Student: The target is phosphoribosylglycinamide formyltransferase from Sphingomonadales, and the binder is a 66-residue minibinder.

Target: MSSDPENLLEKVRERALALPAAAEKLSHGAPGFYVEKGKFFAYFSDDHHGCGITALLVKTSGLEEQAMLIEADPALYYRPPYLGPYGWIGLRLDQGAPDWDHVNDWLVKSWRMSAPRKLADAF

Starting design: SNNPWELTPAVLREMVKHVLNDAKRPLTEQEAIDNTAEVFELQGAEYDISEEELRERIRRVVRELQ

How does the starting design sit?

Tutor: Its first helix lies against a target loop carrying P81, Y82, P85 and Y86. Its second helix meets that loop too, and reaches target K25, H28, F40, Y43 and W88. All structures and binding effects here are computed, with no experimental test.

Student: Binder L42, in the second helix, rests against target F40, Y43 and L83. What does L42W do?

Tutor: It is computed to be strongly unfavorable, so leucine stays. No reliable bound arrangement emerges, perhaps because tryptophan is too large for the space among those side chains.

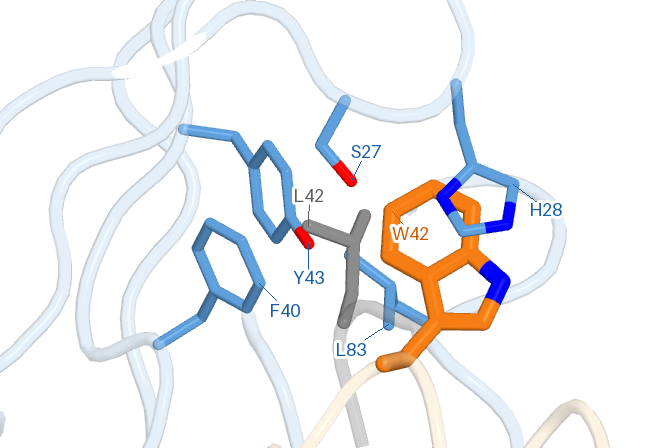
Binder mutation L42W, with the old side chain gray, the new one orange, and target F40, Y43 and L83 blue. Here and below, any dashes link polar atoms that lie close in one sampled model; some don't hold up in repeat predictions, and the text doesn't count them.

Student: On the same helix, E38 touches target H28 and hydrogen-bonds to Y43, H48 and H49. What about E38T?

Tutor: The computed effect is unfavorable, and the variant is dropped. Threonine contacts and hydrogen-bonds to target H28 alone, and is probably too short to reach the others.

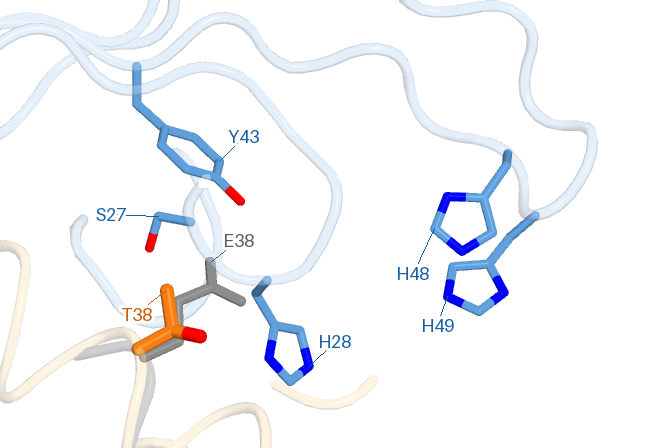
E38T beside target H28, Y43, H48 and H49.

Student: Suppose that glutamate changes through E38Y, along with W5F, at a binder loop residue lying against target Y86?

Tutor: This pair is computed to be favorable and gives the best design so far. Y38 nestles among target H28, Y43, H48, H49, Y82 and L83, while binder F5 has no steady contact. Binder D22 gains a salt bridge to target R79, and binder L42 reaches target W88, though binder M15 eases off target Y86. Tyrosine plausibly suits its ring-rich surroundings, but this variant cannot separate the two mutations.

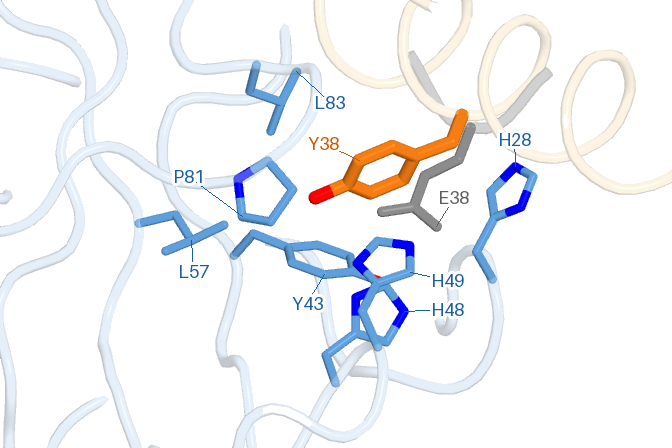
E38Y among target H28, Y43, H48, H49 and L83.

Student: What of E14P with V39T? Binder E14 grazes target Y86, and binder V39 sits against target Y82 and Y86.

Tutor: Together they are computed to be strongly unfavorable, and neither is kept. The binder's placement becomes uncertain. Proline may disrupt the first helix, or threonine may bring an unsatisfied hydroxyl against the rings.

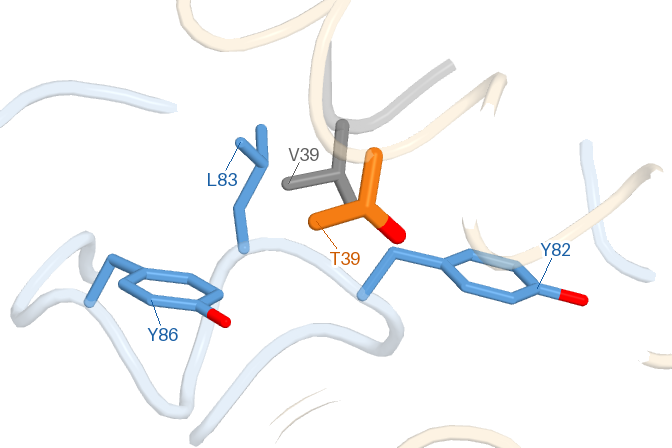
V39T near target Y82, L83 and Y86.

Student: And D34T with L42V? In the second helix, D34 skims target H28, while L42 now touches target F40, Y43, L83 and W88.

Tutor: That variant is computed to be highly unfavorable and is set aside. T34 still skims target H28, but binder V42 retains only target L83 and W88. Valine's shorter reach is a likely cause, although D34T may contribute.

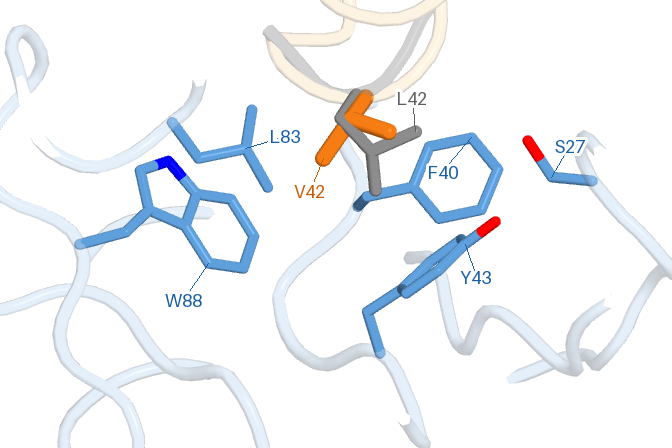
L42V with target F40, Y43, L83 and W88.

Student: Binder loop residues A23 and L27 each brush target Y82. How do A23V and L27F fare?

Tutor: They are computed to be unfavorable, so both are left behind. V23 settles against target Y82, while binder F27 finds no lasting partner. These contacts do not explain the setback.

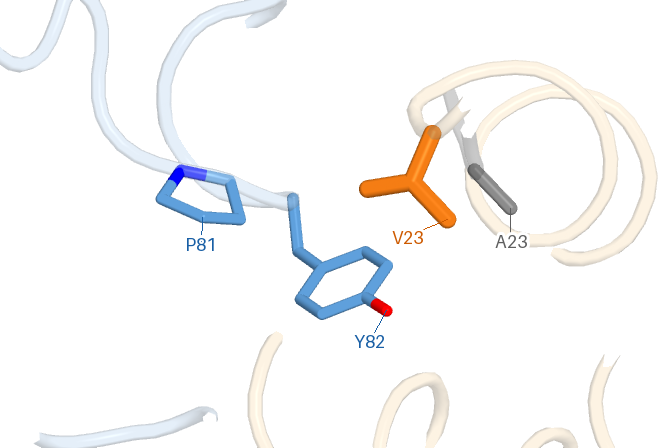
A23V next to target P81 and Y82.

Student: What about N3D with H18F? N3, in a binder loop, grazes target K39, and H18, in the first helix, leans on target Y86.

Tutor: The computed result is strongly unfavorable, and the best design so far stands. No dependable complex is predicted. Phenylalanine might crowd the target loop, but the added charge from N3D cannot be excluded.

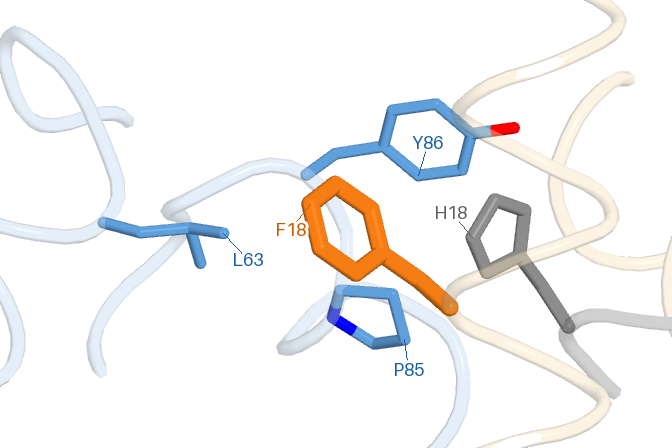
H18F near target P85 and Y86.

Student: And H18V alone, replacing that same histidine against target Y86?

Tutor: Valine is computed to be favorable and is carried forward. It touches both target P85 and Y86, suggesting that a compact side chain fits this loop's surface better.

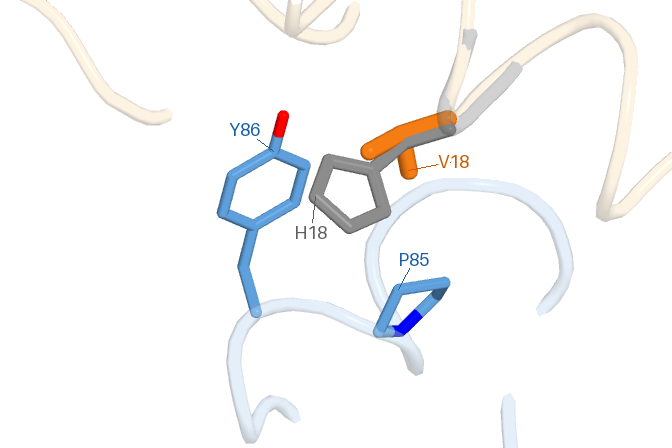
H18V beside target P85 and Y86.

Student: Binder F5 now has only a glancing contact with target K39. What happens with F5W?

Tutor: The reversal is computed to be about neutral, so F5 stays. Tryptophan returns to target Y86 without evident benefit, which suggests that E38Y supplies the gain in the earlier pair.

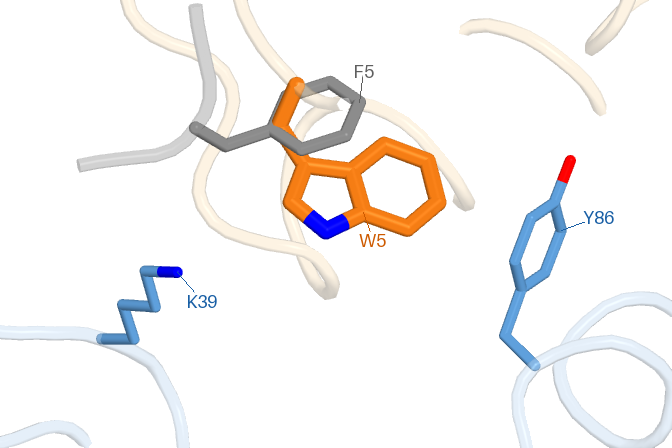
F5W with target K39 and Y86.

Student: In the second helix, E41 forms a salt bridge with target K25, hydrogen-bonds to S27 and H28, and touches F40. Binder Q43 rests on target Y86 and hydrogen-bonds to W88. What do E41W and Q43M do?

Tutor: They are computed to be very unfavorable and are discarded. The binder has no trustworthy placement. Neither replacement can reproduce the original polar interactions, a plausible cause, though each mutation's share is unknown.

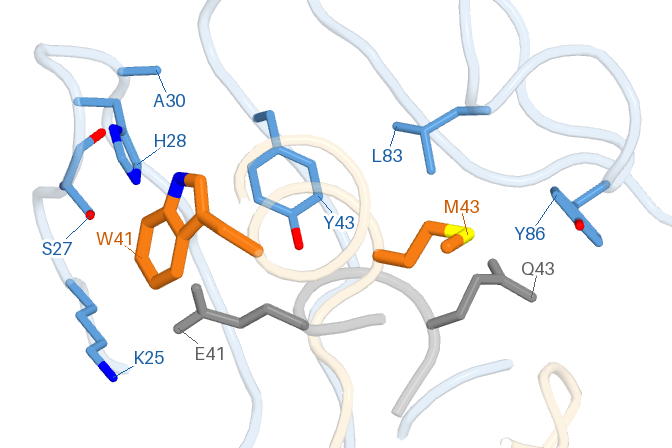
E41W and Q43M near target K25, S27, H28 and Y86.

Student: How about M15V in the first helix and A37E in the second? M15 just brushes target Y86, and A37 target H28.

Tutor: Computed to be favorable, this variant becomes the best design so far. Both new residues keep the same faint contacts, so the interface offers no clear explanation.

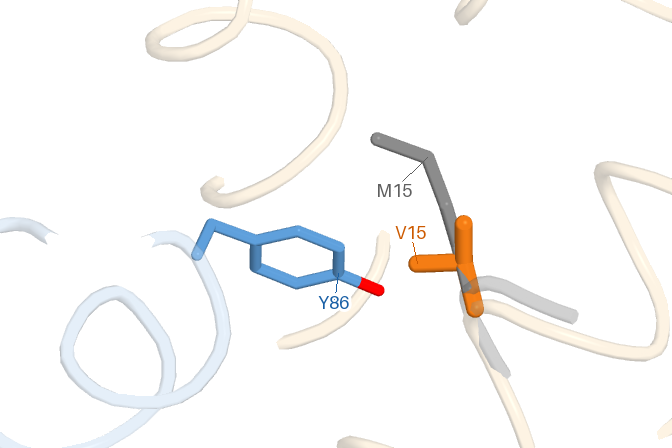
M15V beside target Y86.

Student: The binder's own F40, in the second helix, and A45, in the following loop, have no steady target contact. What comes of F40I with A45Y?

Tutor: The computed effect is favorable, and both are kept. Binder I40 stays off the target, Y45 grazes target Y86, and in this comparison binder F5 shifts from target Y86 to K39. The binder may settle differently, but such small changes leave the cause open.

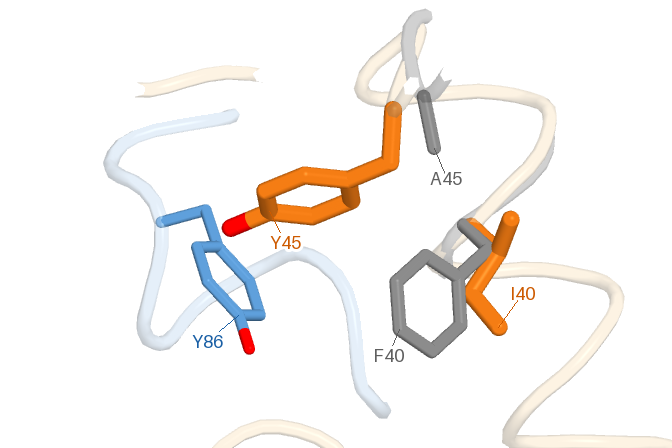
A45Y and F40I with target Y86.

Student: Consider D22K with Y38K. Binder D22, in the first helix, pairs with target R79, hydrogen-bonds to the Y82 backbone and touches P85. Binder Y38 lies among target H28, Y43, H48, H49, Y82 and L83.

Tutor: The two lysines are computed to be strongly unfavorable and are not retained. No convincing bound structure appears. Charge reversal opposite target R79 and loss of the aromatic ring could each be responsible.

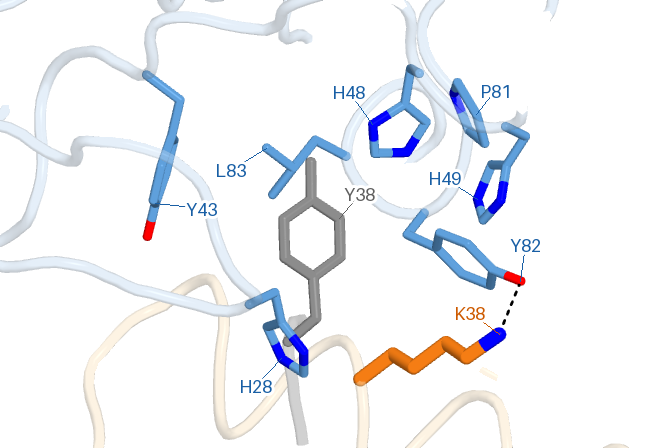
Y38K among target H28, Y43, H48, H49 and Y82.

Student: What if Y38W alone replaces the tyrosine in that cluster?

Tutor: The computed outcome is essentially unchanged, so tyrosine remains. Tryptophan trades target H48 and H49 for L57. Target H28 gains a backbone hydrogen bond with binder D34 but loses contact with binder E41. Either aromatic side chain seems able to fill the site.

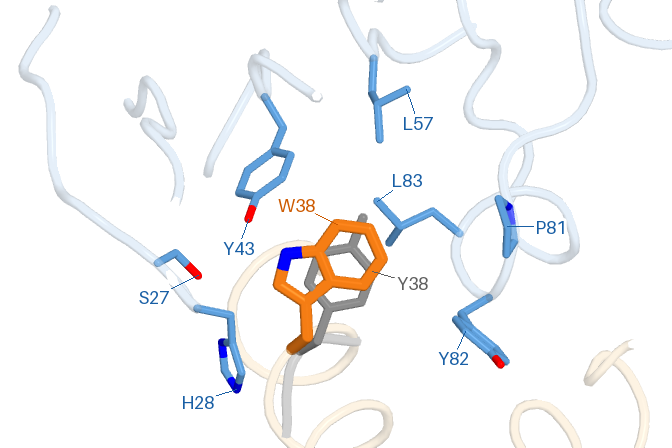
Y38W among target H28, Y43, L57, Y82 and L83.

Student: And A23R with L42D? Binder A23 skims target Y82, and binder L42 sits against target F40, Y43, L83 and W88.

Tutor: This combination is computed to be unfavorable and is dropped. R23 lies along target P81 and Y82. Binder D42 hydrogen-bonds to target Y43 and W88 but loses F40, while binder N35 and Q43 lose their hydrogen bonds to target Y82 and W88, respectively. Burying a charge may cost more than the new bonds repay, though arginine's effect is not separated.

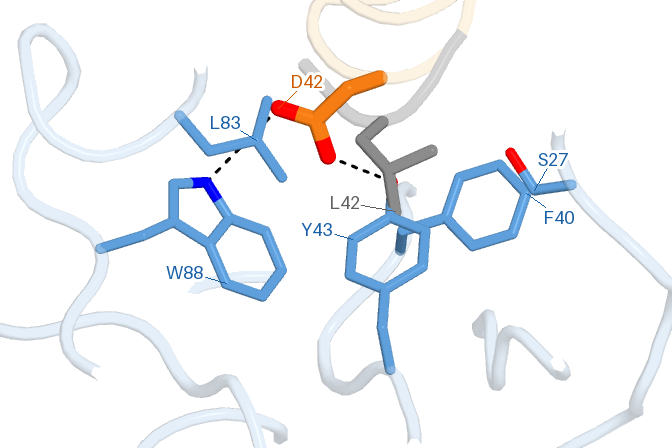
L42D with target F40, Y43, L83 and W88.

Student: What about V18S with N35A? Binder V18 touches target P85 and Y86, and N35, in the second helix, hydrogen-bonds to target H49 and Y82.

Tutor: They are computed to be roughly neutral, leaving the best design so far in place. Serine only brushes the target loop, and alanine touches target Y82 without those hydrogen bonds. Unless the mutations offset each other, those bonds appear dispensable, and small size may matter more than close packing at binder position 18.

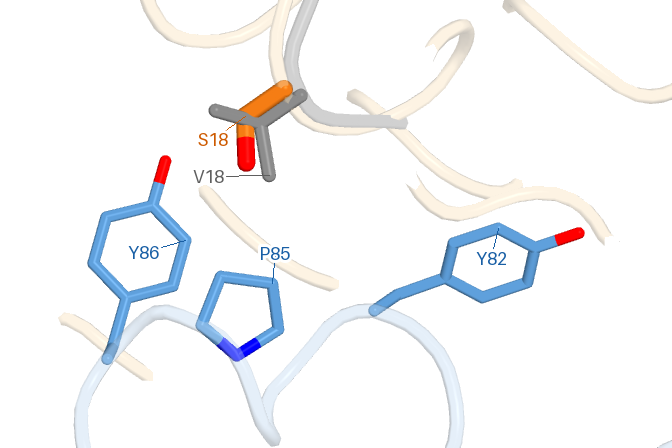
V18S near target Y82, P85 and Y86.

Student: Which design is best overall?

Tutor: The one carrying W5F, M15V, H18V, A37E, E38Y, F40I and A45Y. It is computed to be far more favorable than the start, with a confidently predicted interface.

Final design: SNNPFELTPAVLREVVKVVLNDAKRPLTEQEAIDNTEYVIELQGYEYDISEEELRERIRRVVRELQ

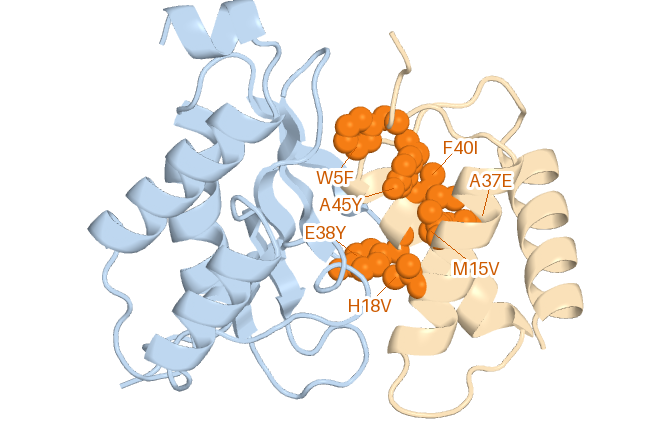
The final complex, with the target pale blue, the binder pale orange, and side chains that differ from the start as orange spheres.

Student: So what does this target want from a binder?

Tutor: The predictions favor tyrosine or tryptophan at binder position 38, against target H28, Y43, Y82 and L83, and leucine at 42, against target F40, Y43, L83 and W88. A compact residue such as valine suits binder position 18, while binder V19 and V39 cover target Y82.

Around that core, they favor keeping acidic D22 and E41 opposite target R79 and K25, and binder Q43 hydrogen-bonded to target W88, although that evidence comes from paired mutations. On the binder, they argue against threonine at 38 and tryptophan at 42. With less certainty about the individual cause, they also discourage valine or aspartate at 42, phenylalanine at 18, lysines at 22 and 38, and proline within the first helix.